Designing a minibinder against an Actinomycetes tellurium resistance protein

The target was a tellurium resistance protein from Actinomycetes: MGIDLAKGGSVALAEATETLTHITVGLGWDPNRPGGEEFDLDASAIALQENDRAPSLSYFVYYNNLSSPRGEIVHRGDNLTGEGAGDDEQIDVRLDLLSSAITRIVFPVSIHNADYRHQSFGDVHGAYIRVVNTDTGDELVRYDLSSTAARDTSMLFGELHRDSGGWHFRALGEGGIAGLAQIARGYGLDV

The starting binder was: DYDEFLRAIEKMDLEELKRLYKILKGFRERAKEDGDFEDQHYFAYMVKKTARRIRRVIRAMRAQ

Here is the predicted structure of the unmutated complex.
């Protein structure tokens, strides 16, 4: 049974006695905007070390870098095989393949051409992030974004983090106006 | 530009979208082989948006 989180909520993804090795992070939203261009969101993943810096550009996974070096994190954005899932964006994470140096993965989402289109997350409906056990198909956790600041054009939807008790998901919903490149630079990437 | 592309694929049927998807994937792979980073970036984005449109069309057809 999946858990519905509020903003700021956190939950362990598995009991200590369970093996959880492969998850799918799914994101979706209602693309419709009456009288305007559809909402065009892009999801990405940035793997981080304990110092909150990515190890390299290879761990910034997005539409032009679909996989981390060993397939630890894979963006399914150009794949047709997910057409039954309902998610608009899917990112696979092989938790068992992640180096112990990686302690967090953040999921930034940006709205394409938001300024030109006069769009913000304040106008987006039905946006969510969820975590699915890829092997069983079970939804482990879901965060439905509620109303947000009208000017936000980017947002960290959520994050994965690990401690001695295993991997956890935290619902963030932390918005802003920084573009994807600026967000990545904040994590030490030279983009 | 990207906005014109996005408007165009909204009007395509599933068969047209699948043909476009194949063409764009071919261009992306050729750009990658040639070391043309700018074209690779351009076609990677187009492939992603076309694939997402295809998935949405299929989902809509199943809901009927």
């Amino acid at each position: 049974m999946g858990i519905d989180l509020a903003k700021g909520g956190s939950v362990a993804l598995a009991e200590a006695t369970e093996t959880l090795t492969h998850i799918t992070v799914g994101l979706g939203w209602d693309p419709n905007r009456p009288g305007g261009e559809e909402f065009d969101l892009d999801a990405s993943a940035i793997a981080l070390q304990e110092n909150d810096r990515a190890p390299s550009l290879s761990y910034f996974v997005y539409y032009n870098n679909l996989s981390s070096p060993r397939g630890e994190i894979v963006h399914r954005g150009d794949n047709l095989t997910g057409e039954g899932a309902g998610d608009d964006e899917q990112i696979d994470v092989r938790l068992d393949l992640l180096s112990s140096a990686i302690t967090r993965i953040v999921f930034p989402v940006s709205i394409h051409n938001a300024d030109y289109r006069h769009q913000s997350f304040g106008d987006v409906h039905g946006a969510y992030i969820r975590v699915v056990n890829t092997d069983t198909g079970d939804e482990l956790v879901r965060y439905d974004l509620s109303s947000t600041a009208a000017r936000d054009t980017s947002m960290l939807f959520g994050e994965l983090h690990r401690d001695s008790g295993g991997w956890h998901f935290r619902a963030l919903g932390e918005g802003g106006i920084a573009g994807l490149a600026q967000i990545a630079r904040g994590y030490g990437l030279d983009v | 530009d990207y906005d014109e592309f996005l408007r165009a694929i909204e009007k395509m049927d599933l068969e047209e979208l699948k043909r476009l998807y194949k063409i764009l994937k071919g261009f992306r792979e050729r750009a990658k082989e040639d070391g043309d980073f700018e074209d690779q970036h351009y076609f990677a984005y187009m492939v992603k948006k076309t694939a997402r449109r295809i998935r949405r069309v299929i989902r809509a057809m199943r809901a009927q």

All structures and binding effects here were predicted by computation, and none was measured.

The first design, F37A+Y45L, ranked about the same as the starting binder, which remained the parent sequence. On the binder's third helix, Y45 had hydrogen bonded to target D40 and H112. Leucine lost those bonds but still lay against target Y63 and H112, while binder Y2 picked up a bond to target D40, so the hydroxyl seemed dispensable. F37A removed only a glancing contact with target N64.

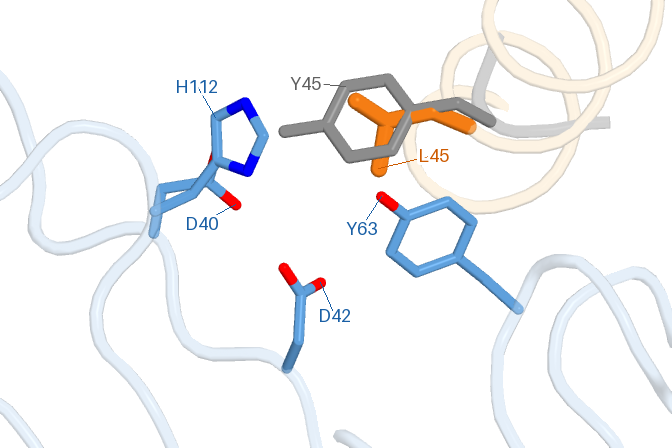
Y45L, with the old side chain gray, the new one orange, and target D40, D42, Y63 and H112 blue. Throughout, dashed lines are the polar contacts of just the one model drawn; the discussion ignores those that don't recur across predictions.

D3L+Y21F+Y45L ranked better and became the parent sequence. In helix 1, D3 had made a hydrogen bond to target N113 and a salt bridge to R117, whereas leucine rested against target Y116 and R117. In helix 2, Y21F gave up a bond to the target's D78 backbone, with the new ring against D78 and L80. L45 behaved as before. Trading polar contacts for nonpolar packing may have spared the cost of stripping water from polar groups, though no single change could be credited.

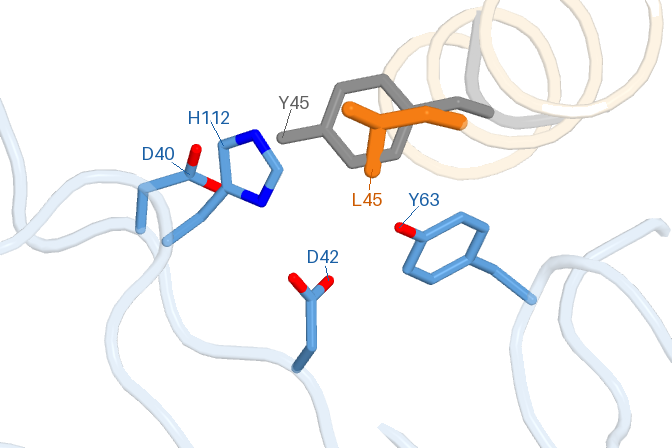
Y45L beside target D40, D42, Y63 and H112.

L3N+R7K left predicted affinity essentially unchanged and was not kept. Asparagine only grazed target Y116 and R117, and lysine did not maintain the salt bridge from R7 to target E37. These helix 1 contacts apparently could loosen at little cost.

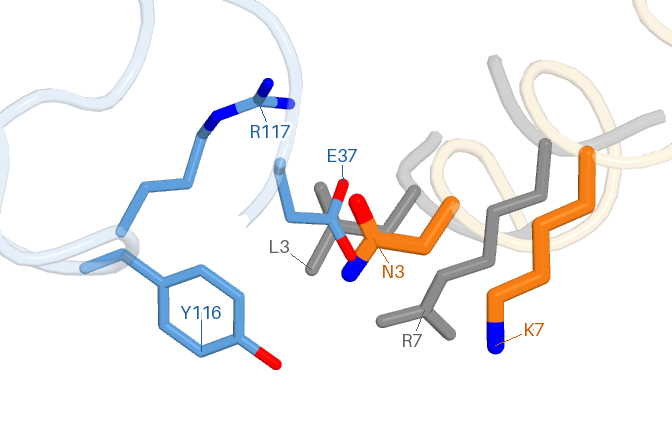
L3N and R7K with target E37, Y116 and R117.

R28E+K49M also ranked level with the parent sequence and was set aside. Position 28 in helix 2 lost its salt bridge to target D78, and position 49 in helix 3 lost bridges to target D40 and D42 and a bond to the L41 backbone. Binder K25 paired with target D78 instead, perhaps compensating in part.

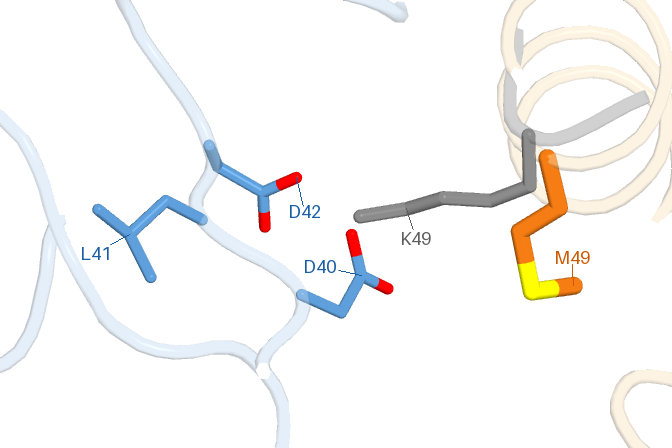
K49M near target D40, L41 and D42.

With F21M+L45M, predicted affinity decreased. The methionines kept the same target partners, D78 and L80 for the first and Y63 and H112 for the second, although binder K49 lost its bond to target L41. Flexible methionine may have paid more to settle onto these surfaces than phenylalanine or leucine did.

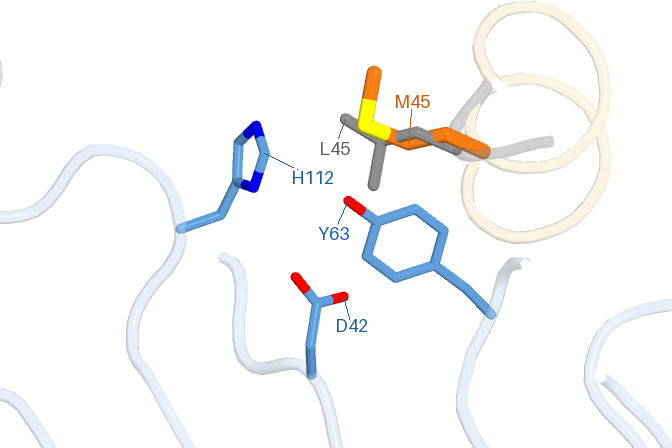
L45M with target D42, Y63 and H112.

K25H+K48R made no clear difference to the ranking, so the parent sequence stayed. In helix 3, K48 had formed salt bridges with target D42 and E89. Arginine kept the latter, hydrogen bonded to target H75 and reached G77, possibly an even exchange. Binder H25 merely brushed target D78.

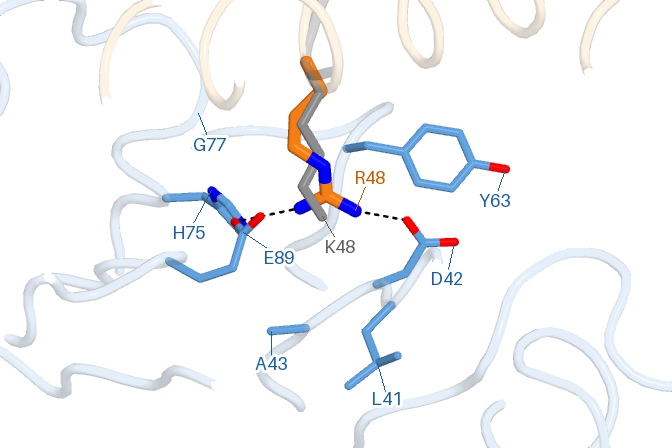
K48R among target D42, Y63, H75, G77 and E89.

E10D+Q40R+R59A ranked worse. Near the end of helix 3, R59 had hydrogen bonded to the target backbone at G82 and D87 and lain against G86, while alanine made no lasting contact. Position 10 still held a negative charge near target E38, and position 40 still skimmed target N64. Losing the grip on the target loop was therefore the likeliest cause, although it was not tested alone.

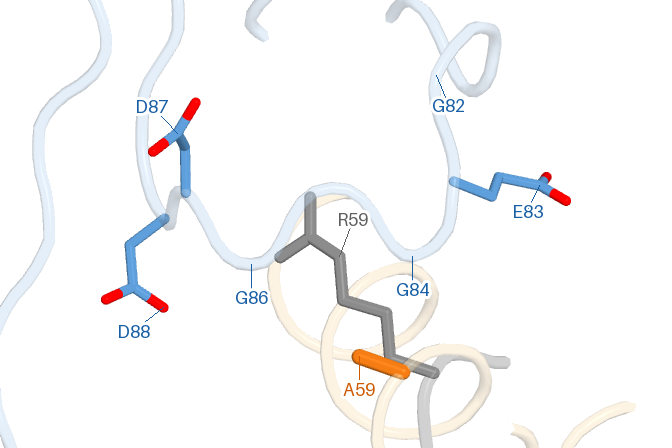
R59A beside target G82, G86, D87 and D88.

Predicted affinity decreased sharply for R52K+R55E, and the binder could not be placed reliably on the target. Both arginines had projected from helix 3. R52 had bridged to target D40 and E89, bonded to the L41 backbone and leaned on W29 and D88. R55 had bonded to the target backbone at G77, N79 and D88. Lysine offers fewer hydrogen bonding directions, and glutamate was probably repelled by this acidic surface.

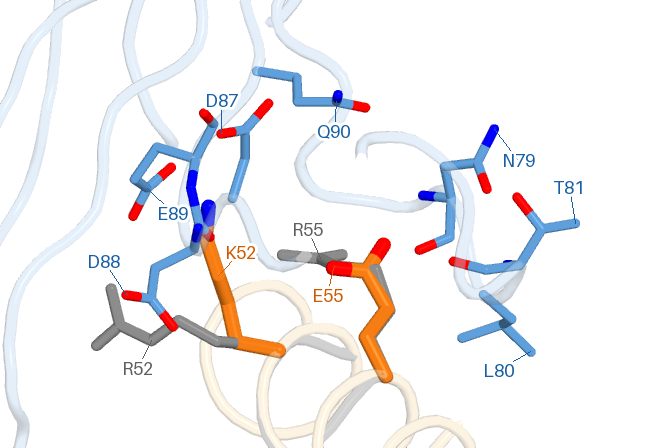
R55E and R52K laid onto the parent sequence's pose, with target N79, L80, D88 and E89.

E10R+L45F+R52L ranked far worse, again without a dependable binding position from which to read new contacts. Leucine could not have reproduced the salt bridges of binder R52, which made it a suspect, but the charge reversal at 10 or the ring at 45 could have contributed.

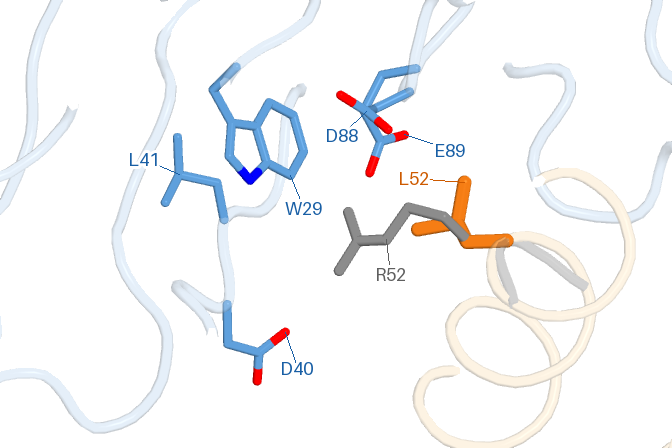
R52L laid onto the parent sequence's pose, with target W29, D40, L41, D88 and E89.

Y2H+L3Y ranked about the same and was not carried forward. Histidine lost the bond from Y2 to target D40 and made only faint contacts, while the new tyrosine lay against target E37 and Y116. Binder R7 lost its bridge to target E37, and binder K48 gained one to target D40. Helix 1 again looked tolerant.

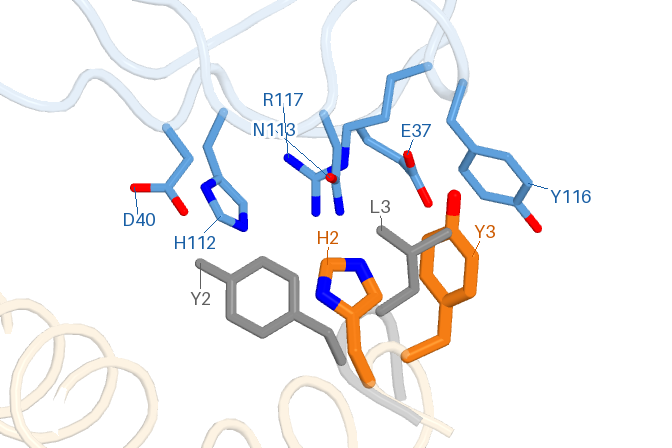
L3Y and Y2H with target E37, D40, H112, Y116 and R117.

F37A+K48M greatly increased predicted affinity and became the parent sequence. Position 37 had no stable target contact before or after. Methionine at 48 gave up the salt bridges to target D42 and E89, stayed against Y63 and H75, and added G77. Since F37A had also appeared in a neutral design, K48M was the more plausible source of the gain. A lysine tucked against aromatic rings can lose more by shedding water than its salt bridges repay, whereas methionine offers similar reach without the charge. That would also fit arginine's failure to improve matters there.

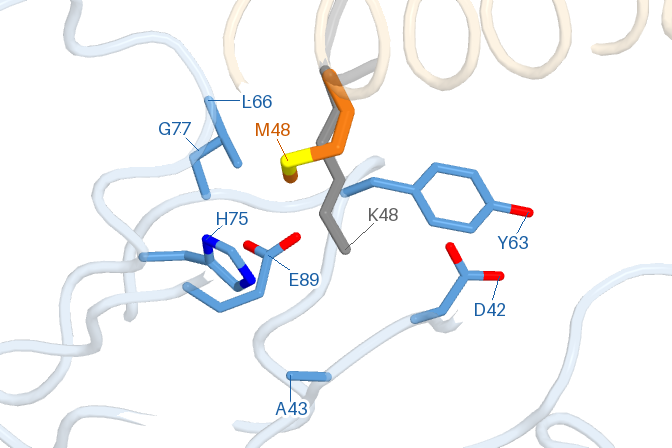
K48M among target D42, Y63, H75, G77 and E89.

E29D+R52Q ranked worse than this new parent sequence. Position 29 in helix 2 made no persistent contact either way. Glutamine at 52 hydrogen bonded to target L41 and E89, but lost the salt bridges to D40 and E89 and the packing against W29 and D88. A new bridge from binder R53 to target E38 apparently did not make up for this.

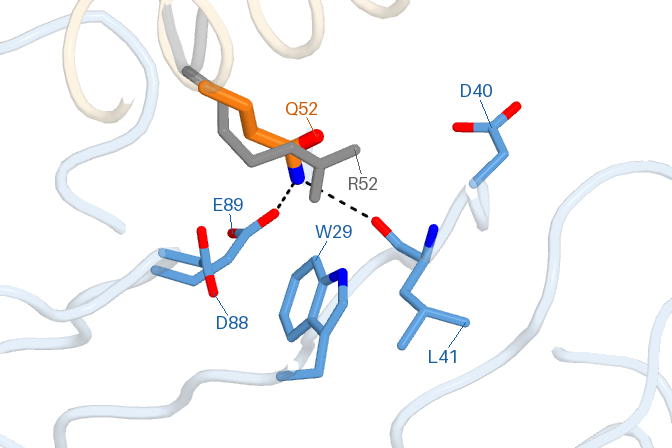
R52Q with target W29, D40, L41, D88 and E89.

D1S+R52Q likewise lowered predicted affinity. The binder's first residue had no steady partner in either form, and Q52 again bonded to target L41 and E89 without arginine's charge. Two similar setbacks with different accompanying changes pointed to R52Q.

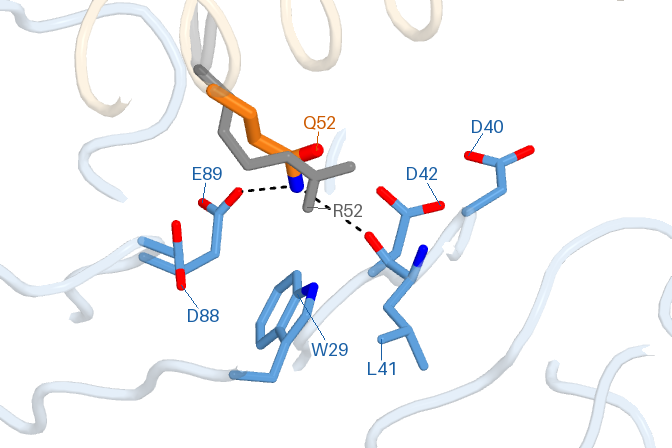
R52Q near target W29, D40, D42 and E89.

D1S+M46L+R52Q ranked worse too. Neither methionine nor leucine at 46, in helix 3, engaged the target consistently, and Q52 made the same reduced set of contacts.

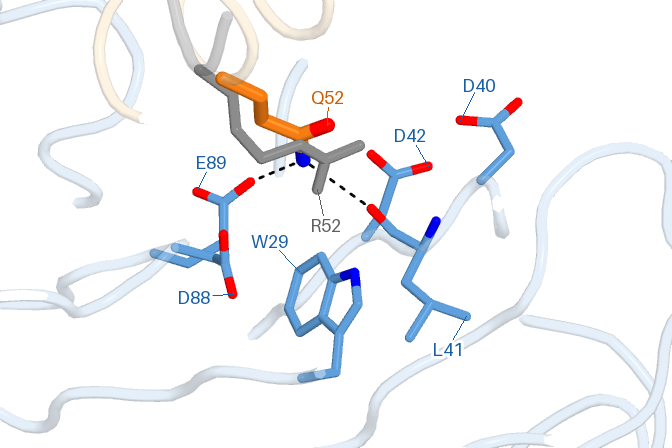
R52Q beside target D40, L41, D88 and E89.

For D1S+R52Q+M61E, the decrease in predicted affinity was large. Q52 kept its bonds to target L41 and E89, and position 61, late in helix 3, had no stable contact before or after. The contacts did not explain the larger drop, though extra negative charge may have been unfavorable near an acidic target.

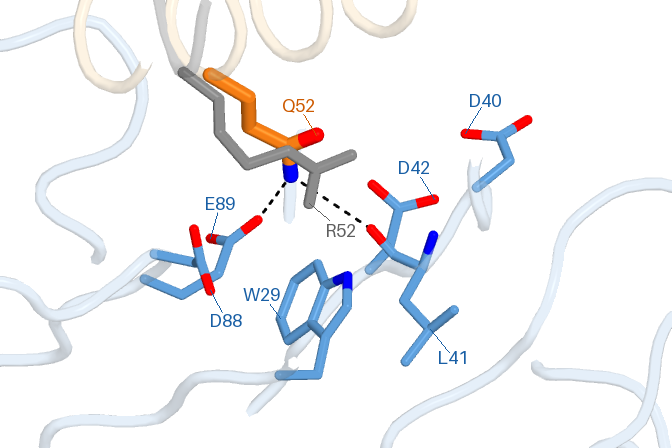
R52Q among target W29, D40, L41, D42 and E89.

E29D+V47T ranked better and replaced the parent sequence. Position 29 still lacked a steady partner, and threonine at 47 in helix 3 only grazed target D78, as valine had. Elsewhere, binder Q40 gained a hydrogen bond to target N64 and binder R59 one to the target's G82 backbone, while binder A51 lost contact with target D78. A polar threonine may have suited its acidic neighbor, but the direct contacts did not settle which change helped.

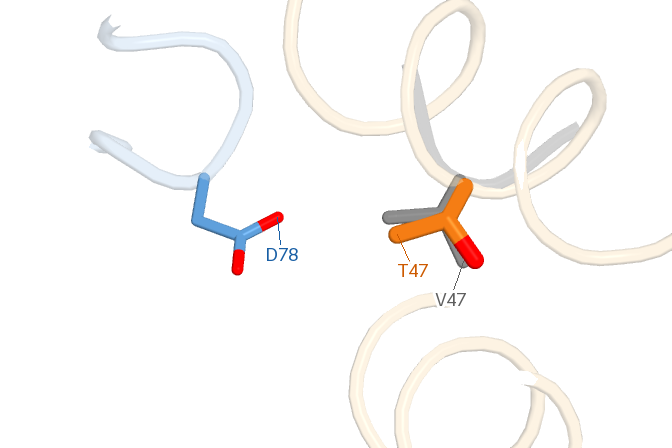
V47T beside target D78.

That design was the best overall. It carried D3L+Y21F+E29D+F37A+Y45L+V47T+K48M and ranked far better than the start, with a confidently predicted interface.

Its sequence was: DYLEFLRAIEKMDLEELKRLFKILKGFRDRAKEDGDAEDQHYFALMTMKTARRIRRVIRAMRAQ

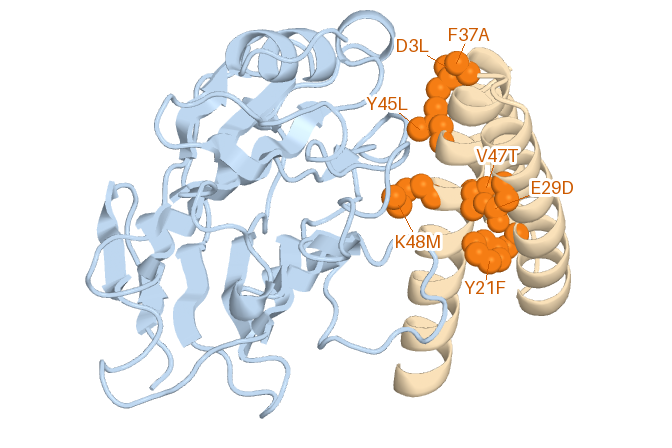
The whole final complex, with the target pale blue, the binder pale orange, and side chains that differ from the start as orange spheres.

The predictions favored a binder whose third helix presented arginines to the target's acidic side chains and loop backbone. R52, reaching target D40, L41 and E89, had the strongest support, since every design that replaced it ranked worse. R55 and R59 bonded to the target backbone between G77 and D88 and also seemed worth keeping, though neither was changed alone.

Beside those charges, the predictions favored nonpolar side chains: M48 against target Y63 and H75, L45 against target Y63 and H112, and F21 against target D78 and L80. Binder positions 2, 3 and 7 were forgiving, and R28 and K49 could be replaced together despite their salt bridges. The things to avoid were a positive charge at 48, methionines at both 21 and 45, losing the arginine at 52, and probably acidic residues toward the end of helix 3.